# Side-chain replacements in a minibinder for an ArpU family regulator

A phenylalanine juts from a helix of the target, an ArpU family transcriptional regulator from Paenibacillus. Other hydrophobic side chains lie beside it, and charged residues border the patch. Every structure and binding outcome described here comes from computational prediction, not from measurement.

Target sequence: MDAKEMKTAIEKVFKSYRFHSFLNRIDVAEIPEEARLCKAIDEVVSNLDPDEQLLIRERYMKRERITDTQVYSFAFEPSISAVTYMKIRSRAFEKLLYAFSNMGLLAGEGRA

Starting binder, 66 residues: SSPALRAEGARIAAMARFIADYLQDELDDAAENGESGEVVQAIKSEGNRVMAKWINKYVIPHLRRL

In silico complex, binder last:
Amino acid sequence: MDAKEMKTAIEKVFKSYRFHSFLNRIDVAEIPEEARLCKAIDEVVSNLDPDEQLLIRERYMKRERITDTQVYSFAFEPSISAVTYMKIRSRAFEKLLYAFSNMGLLAGEGRA
Amino acid sequence: SSPALRAEGARIAAMARFIADYLQDELDDAAENGESGEVVQAIKSEGNRVMAKWINKYVIPHLRRL
């Protein structure tokens, strides 16, 4: 899987995560399996390195997300370069791709 | 109405926008990918049930407090 495909697949998982975790929080969720997957995703992210967790939580998991630039300029203290940010993201994505594949969450595994 | 009630109303409206935007994105993706009518109906059915729960849990109680 190339870097663009990896990014798209991970982004799709977190798009669903943001929605269903929000529904769980306001107690209007309709699909129990999605609620359980949100908790599993929380556990996976909690096992990432601290800089990876900061990046993933701020950029991908919060309902009101900030941009890539805002993460490396303002969420990291001290600020980091765009290059360092991309390296951290790549390491996180490789770990997440592995975990999400084992959970059956990735698009293109023969499911719609 | 009080500032707290207006703030609550705005928060409730923001929930609806977030839910509706996600469901519309899912419908748009299904159309783009050529998904079956059964898949499209499943998305709509989930949306309808979520919105009904949201109305009963947040909208109706809010209106009763106005």
């Amino acid at each position: 899987m190339d870097a663009k495909e990896m990014k798209t697949a991970i982004e799709k998982v977190f798009k669903s995560y943001r929605f269903h975790s929000f529904l769980n929080r306001i107690d209007v969720a309709e699909i129990p399996e999605e609620a359980r997957l949100c908790k599993a995703i929380d556990e996976v992210v909690s096992n990432l390195d601290p800089d990876e967790q900061l990046l993933i939580r701020e950029r991908y998991m919060k309902r009101e997300r900030i941009t890539d630039t805002q993460v490396y300029s303002f969420a990291f203290e001290p600020s980091i370069s765009a290059v360092t940010y991309m390296k951290i993201r790549s390491r996180a994505f490789e770990k997440l791709l592995y975990a999400f594949s084992n959970m059956g969450l990735l698009a293109g595994e023969g499911r719609a | 109405s009080s500032p707290a009630l207006r703030a609550e109303g705005a928060r409730i409206a923001a929930m609806a926008r977030f839910i509706a935007d996600y469901l519309q994105d899912e419908l748009d993706d299904a159309a783009e990918n050529g998904e079956s009518g059964e898949v499209v109906q499943a998305i709509k059915s989930e949306g309808n049930r979520v919105m009904a729960k949201w109305i009963n849990k947040y909208v109706i109680p809010h209106l009763r407090r106005l």

That phenylalanine is target F19. The binder's first helix lies across it and neighboring target residues F22 and L23, while the second follows the target loop from D27 to I31. Each step makes replacements in the incumbent, the best design so far, and is judged against it. Replacements always refer to the binder.

## M15I and V50I

What does an isoleucine in each helix do? Predicted binding is reduced, and the starting design remains the incumbent. Binder M15 reaches target F22 and I26, whereas I15 reaches only F22. Binder I50 keeps valine's contacts with target L23 and E30, and binder W54 now meets target I26. Either replacement could be responsible.

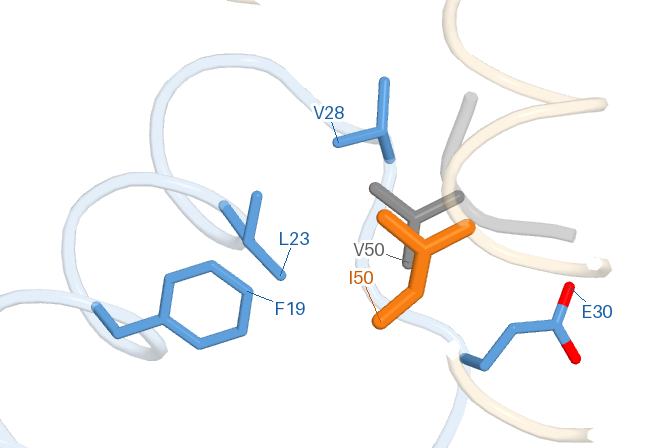
V50I near target F19, L23, V28 and E30, with the old side chain gray, the new one orange and target residues blue. Each close-up shows one of several predicted models, with close polar atoms joined by dashes; the discussion ignores those that don't recur across predictions.

## K53I and K57N

How does the binder fare with neutral residues in place of these second-helix lysines? It is expected to be a much weaker binder, so the lysines stay. Binder K53 and K57 form salt bridges with target E30 and D27, respectively. The variant cannot be placed reliably, plausibly because it no longer complements this acidic loop.

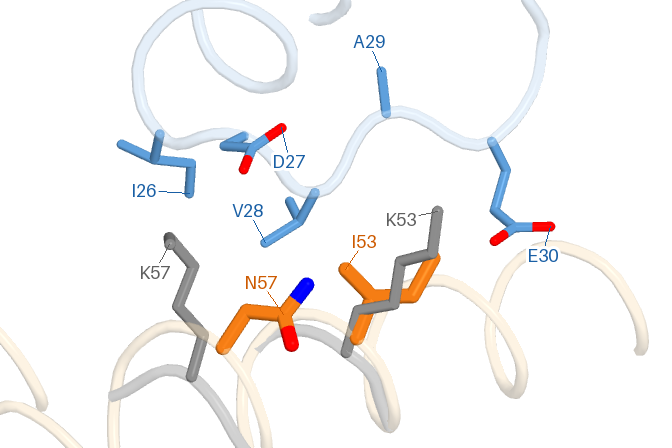
K53I and K57N, overlaid on the earlier pose, beside target I26 through E30.

## Y58M

What follows when methionine replaces this second-helix tyrosine? The predicted effect is strongly negative, and Y58 is retained. Binder Y58 rests against target I26 and hydrogen-bonds to its backbone. Methionine has neither ring nor hydroxyl, which may be why no dependable binding arrangement emerges.

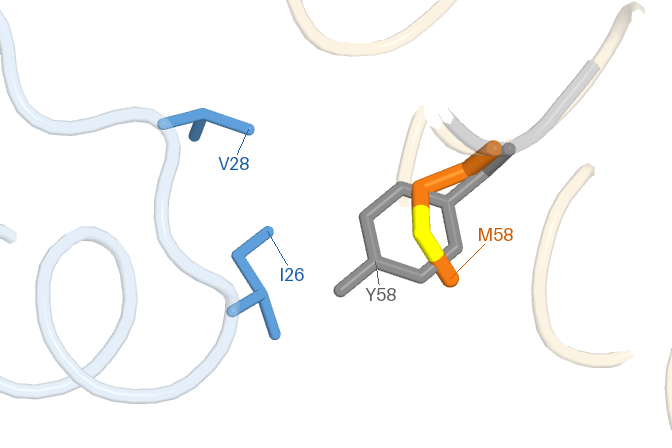
Y58M, overlaid on the earlier pose, with target I26 and V28.

## I19W

How does tryptophan suit position 19 of the first helix? It is predicted to destabilize the complex severely and is dropped. Binder I19 nestles against target F19 and L23. A bulky indole probably crowds that space, though the variant's placement is too uncertain to show it.

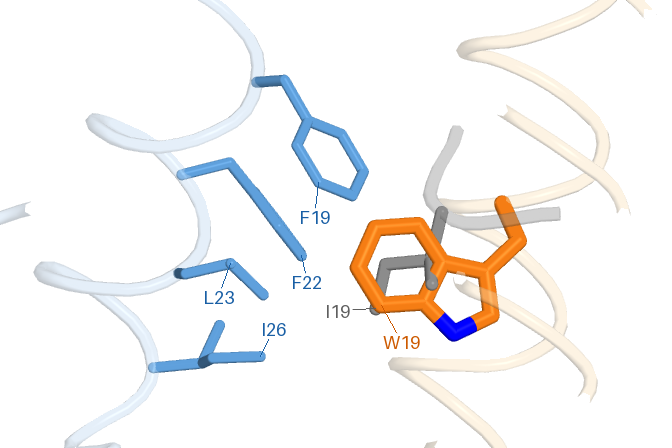
I19W among target F19, F22, L23 and I26.

## F18Y and L23Y

What comes of adding two tyrosines to the first helix? Predicted binding is improved, and this variant becomes the incumbent. Binder Y18 keeps phenylalanine's contacts with target F19, F22 and R63, and binder Y23 touches target F19 as leucine did. Nearby, binder Y22 gains contact with target H20, and binder E26 and D29 form salt bridges with target K12. The helix may settle more favorably, but neither tyrosine can be credited alone.

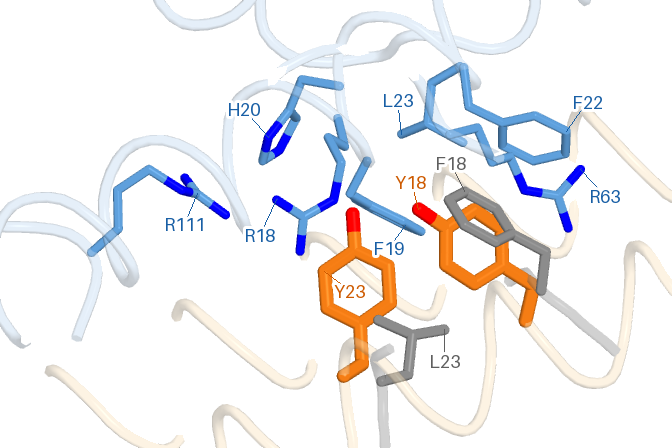
F18Y and L23Y with target residues including F19, H20, F22 and R63.

## K53S

What happens with serine at position 53 of the second helix? Predicted binding falls sharply, so the incumbent stands. Binder S53 preserves lysine's hydrogen bond to the backbone of target A29 but loses the salt bridge to target E30. Binder R49 and V50 also let go of that glutamate. New loop contacts from binder W54 and K57 apparently cannot compensate, suggesting that lysine helps organize this region.

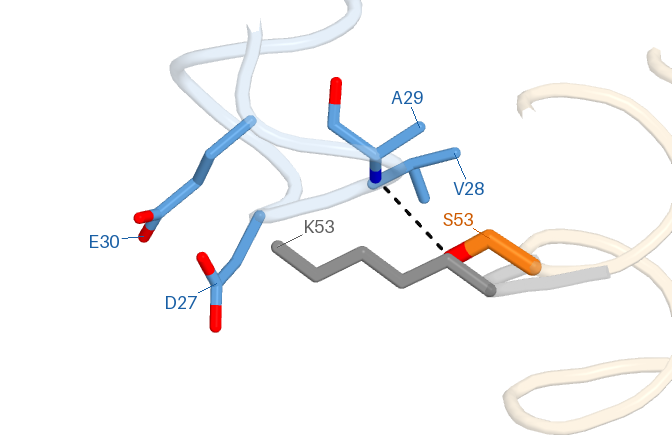
K53S beside target D27, V28, A29 and E30.

## V50E and K57R

How do a glutamate and an arginine in the second helix affect the complex? They are predicted to destabilize it greatly, and neither is kept. Binder V50 lies against target L23 and E30, while binder K57 pairs with target D27. The variant has no trustworthy docking geometry. Arginine preserves the charge, so the likelier culprit is glutamate, placed between a hydrophobic residue and another acid.

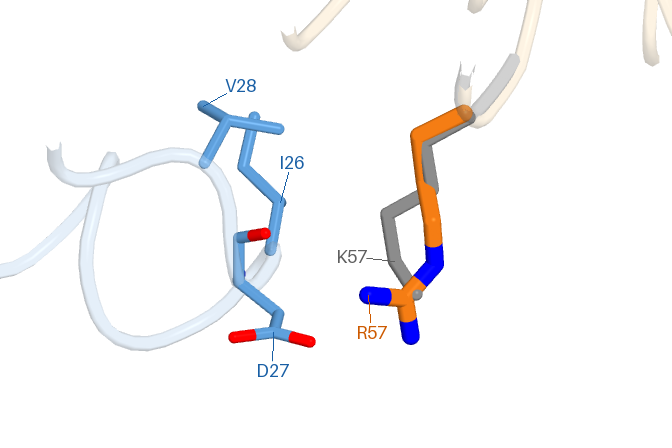
K57R, overlaid on the earlier pose, near target I26, D27 and V28.

## R49Y and V50L

What results from changing these second-helix neighbors together? The variant is expected to be a far weaker binder and is set aside. Tyrosine cannot reproduce the salt bridge from binder R49 to target E30, and leucine may overfill valine's place against target L23 and E30. With no reliable model of the complex, both explanations remain tentative.

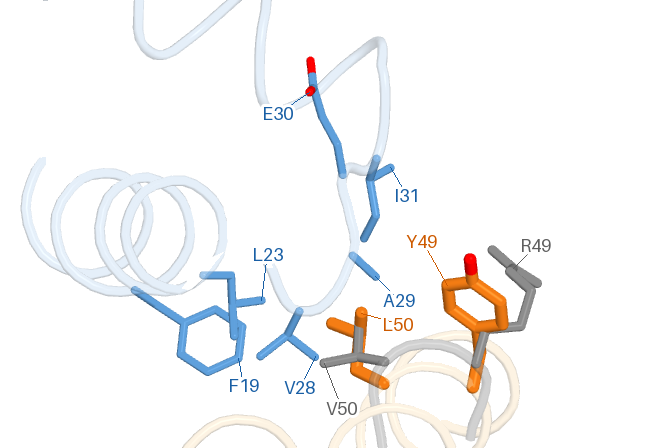
R49Y and V50L with target residues including L23, E30 and I31.

## Y18R and E35D

What does arginine in the first helix do alongside a shorter acid in a binder loop? The predicted effect is heavily negative, leaving the incumbent in place. Binder Y18 lies against target F19, F22 and R63, whereas binder E35 has no lasting contact. The variant's position is unresolved, but arginine would remove a ring and bring positive charge toward target R63.

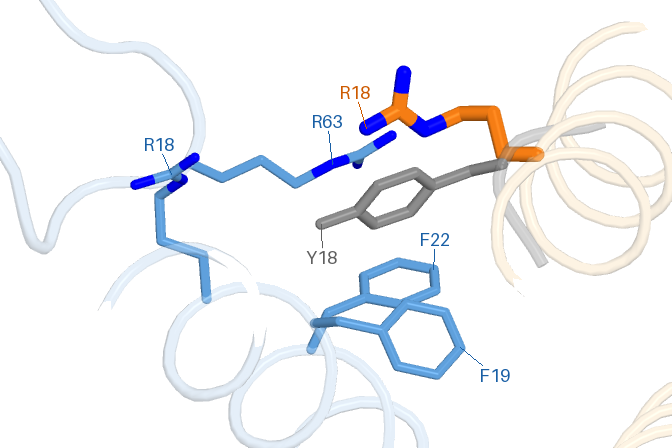
Y18R, overlaid on the earlier pose, with target R18, F19, F22 and R63.

## Y18L

How does leucine fare at the same position? Predicted binding is greatly reduced, and tyrosine stays. No convincing interface forms once the ring facing target F19, F22 and R63 is gone. This lone replacement suggests that hydrophobicity is insufficient here and that a broad, flat surface matters.

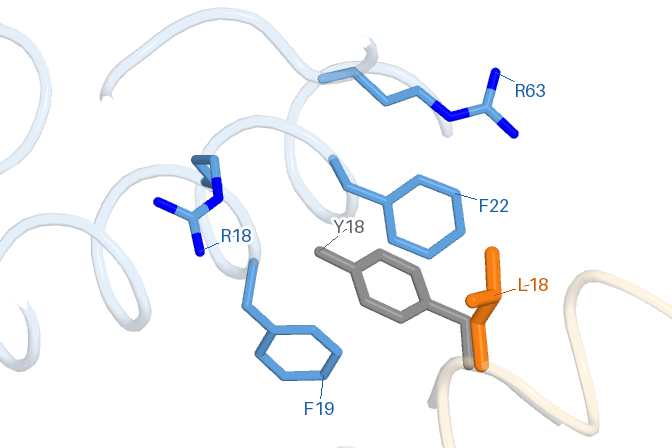
Y18L facing target R18, F19, F22 and R63.

## Y22I

What is the effect of isoleucine one turn farther along the first helix? It is predicted to destabilize the complex markedly and is not adopted. Binder Y22 spans target K15, S16, F19 and H20. A short, branched side chain probably cannot cover that stretch, although the variant's own contacts cannot be assigned.

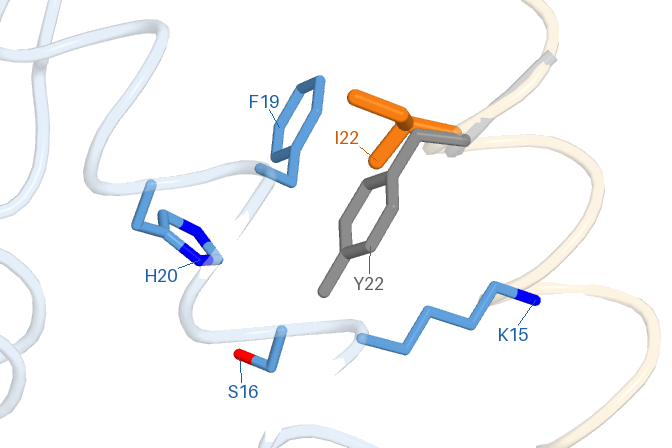
Y22I, overlaid on the earlier pose, with target K15, S16, F19 and H20.

## A14S and E46I

What happens with serine in the first helix and isoleucine in the second? The predicted effect is positive, and both pass into the new incumbent. Binder A14 has no persistent partner, but the hydroxyl-bearing S14 hydrogen-bonds to target R63. Binder I46 touches target I31 as glutamate did, now matching one hydrophobic residue with another. Either change, or both, could supply the gain.

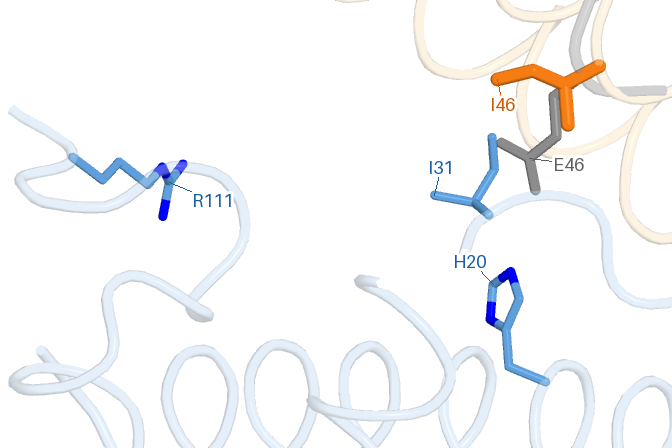
E46I near target H20, I31 and R111.

## I12L and Y58H

How does the design respond to leucine in the first helix and histidine in the second? It is expected to be a much weaker binder, so the incumbent holds. Binder position 12 makes no regular target contact in either form. Binder H58 hydrogen-bonds to the backbone of target D27 instead of target I26, and the first helix loses hydrogen bonds to target R63 and F19. The shorter ring may shift the whole binder.

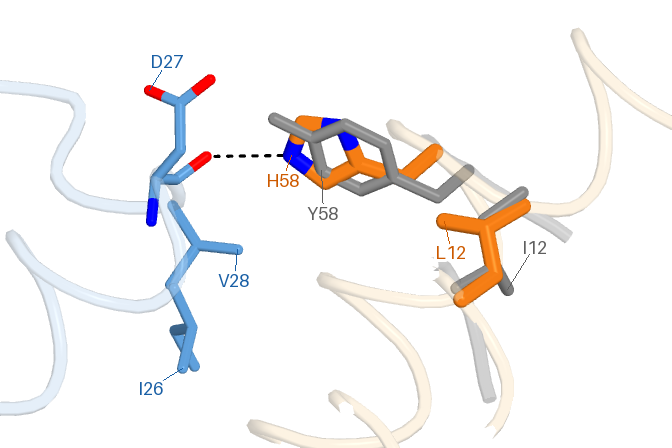
Y58H and I12L, with the old binder overlaid on the new pose, near target I26, D27 and V28.

## D21E and Y22T

What do these adjacent first-helix replacements produce? Predicted binding drops steeply, and neither is carried forward. Binder D21 has no stable target contact, while binder Y22 covers target K15, S16, F19 and H20. The variant finds no well-defined placement. Loss of the ring is the likelier cause, in keeping with Y22I.

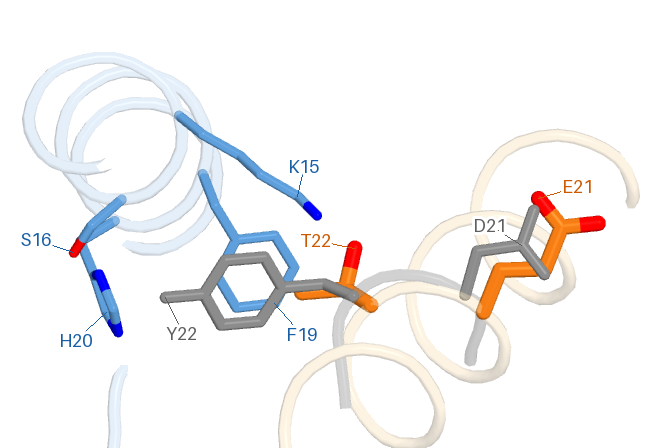
D21E and Y22T, overlaid on the earlier pose, with target K15, S16, F19 and H20.

## E26Q and V50A

What follows from glutamine in the first helix and alanine in the second? The predicted effect is strongly negative, and the incumbent is unchanged. Neutral binder Q26 gives up the salt bridge to target K12, as does binder D29. Binder A50 loses valine's contact with target L23 and only grazes target E30. Both lost charge pairing and looser packing may contribute.

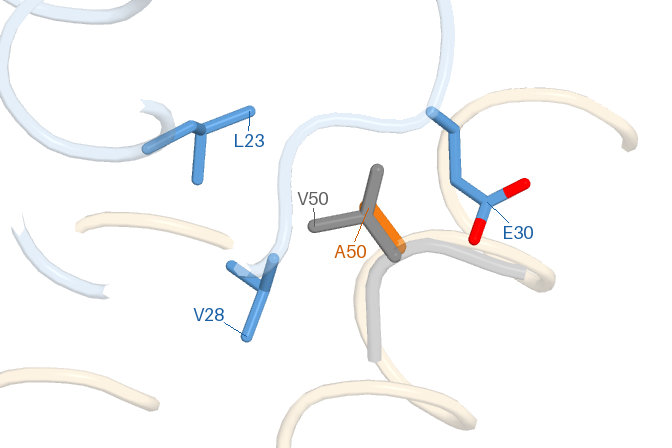
V50A beside target L23, V28 and E30.

## Y18E and K53R

How do a first-helix glutamate and a second-helix arginine perform together? They are predicted to destabilize the complex substantially and are discarded. Binder E18 forms a salt bridge with target R63 but loses tyrosine's hold on target F19, and binder S14 loses its hydrogen bond. Binder R53 still pairs with target E30 but lacks lysine's bond to the backbone of target A29. Complementary charge alone seems insufficient.

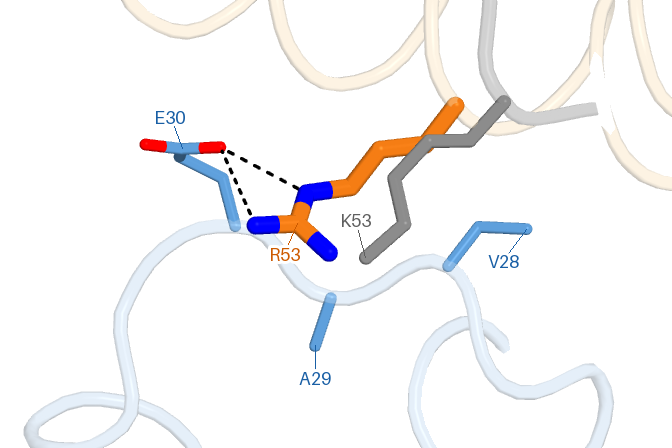
K53R with target V28, A29 and E30.

## Y18F and W54F

What does a phenylalanine in each helix change? Predicted binding is essentially unchanged, so the incumbent keeps its place. Binder F18 still contacts target F19, F22 and R63, though without tyrosine's hydrogen bond to the F19 backbone. Binder F54 leans on target I26, which tryptophan only brushed. The ring at position 18 appears to matter more than its hydroxyl, unless the replacements offset each other.

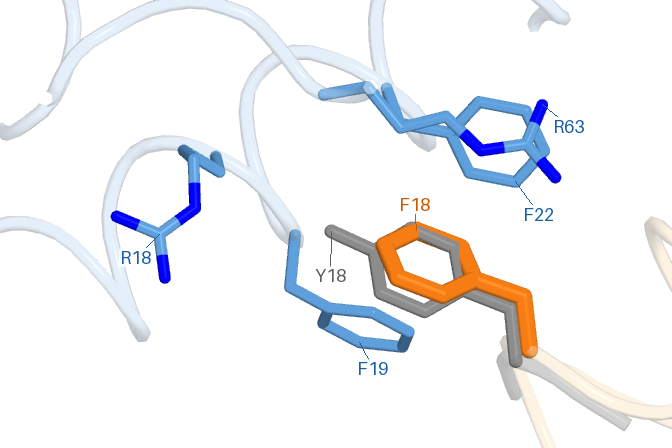
Y18F among target R18, F19, F22 and R63.

## M15D

How does aspartate compare with methionine in the first helix? The variant is expected to be a stronger binder and becomes the incumbent. Binder D15 stays against target F22, gives up target I26 and adds a salt bridge to target R63. The backbone of binder S14 now bonds to that arginine too. These polar interactions seem to outweigh the lost packing, which includes binder I19 against target L23 and binder K53 against target E30.

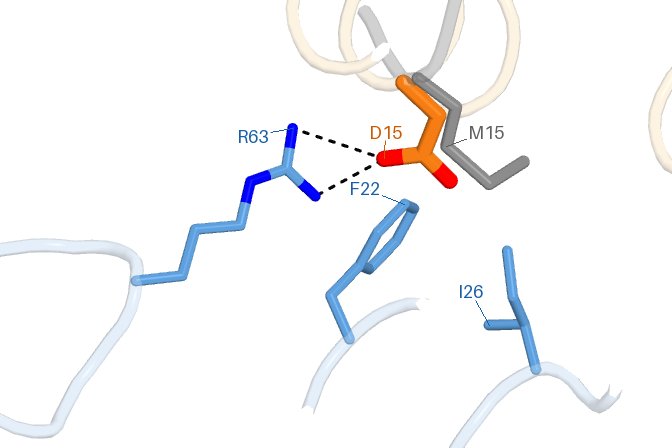
M15D with target F22, I26 and R63.

## D15W and I19V

What happens when one first-helix side chain grows and another shrinks? Predicted binding is sharply reduced, and the incumbent remains. Binder W15 reaches target F22 and I26, but the salt bridge to target R63 disappears, along with the hydrogen bonds from binder S14. Binder V19 keeps target F19 but loses target F22. The larger hydrophobic surface at position 15 apparently does not repay these losses.

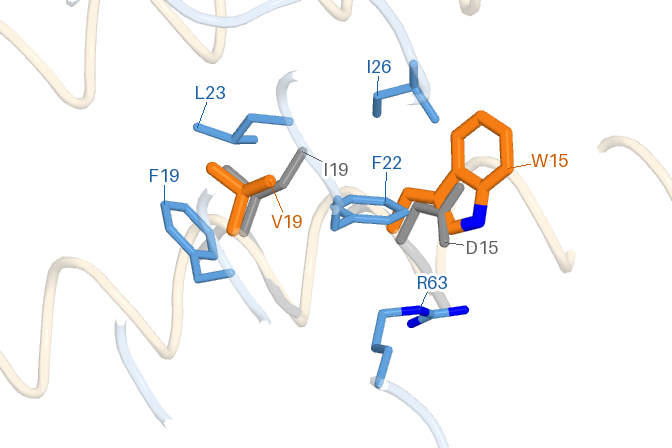
D15W and I19V near target F19, F22, L23, I26 and R63.

## The resulting design

The best design of the series carries A14S, M15D, F18Y, L23Y and E46I. Its interface is modelled with confidence, and it is expected to be a far stronger binder than the starting design.

Final sequence: SSPALRAEGARIASDARYIADYYQDELDDAAENGESGEVVQAIKSIGNRVMAKWINKYVIPHLRRL

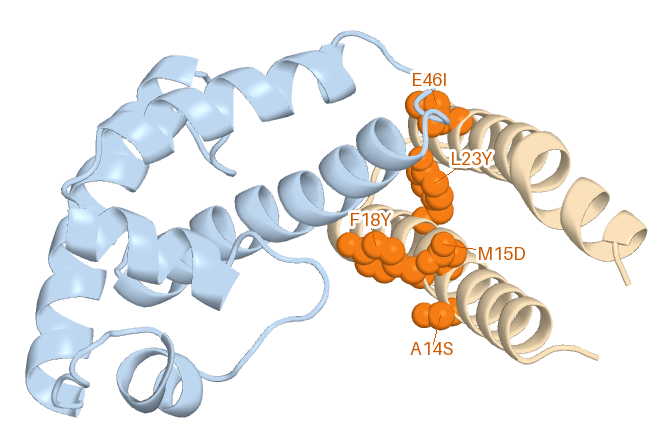
The whole final complex, with the target pale blue, the binder pale orange and side chains that differ from the start as orange spheres.

## What this target wants from a binder

The predictions favor aromatic rings around target F19: tyrosine or phenylalanine at binder position 18 and tyrosine at 22, with the medium-sized I19 between them. Binder Y23 also meets that target residue, and binder I46 meets target I31, though neither is tested alone.

Around this core, the predictions favor matched polar groups. Binder S14 and D15 engage target R63, and binder D25, E26 and D29 face target K15 and K12. On the second helix, binder R49 and K53 pair with target E30, and binder K57 with target D27. Binder V50 fits against target L23, while binder Y58 offers both a ring and a hydrogen bond to target I26.

The predictions argue against nonaromatic residues at binder positions 18 and 22, tryptophan at 19, and giving up K53 or Y58. Every variant that replaces binder V50 also fares worse, although each carries a second replacement. Added bulk is no general remedy: at binder position 15, a short acid able to pair with target R63 is favored over the larger methionine.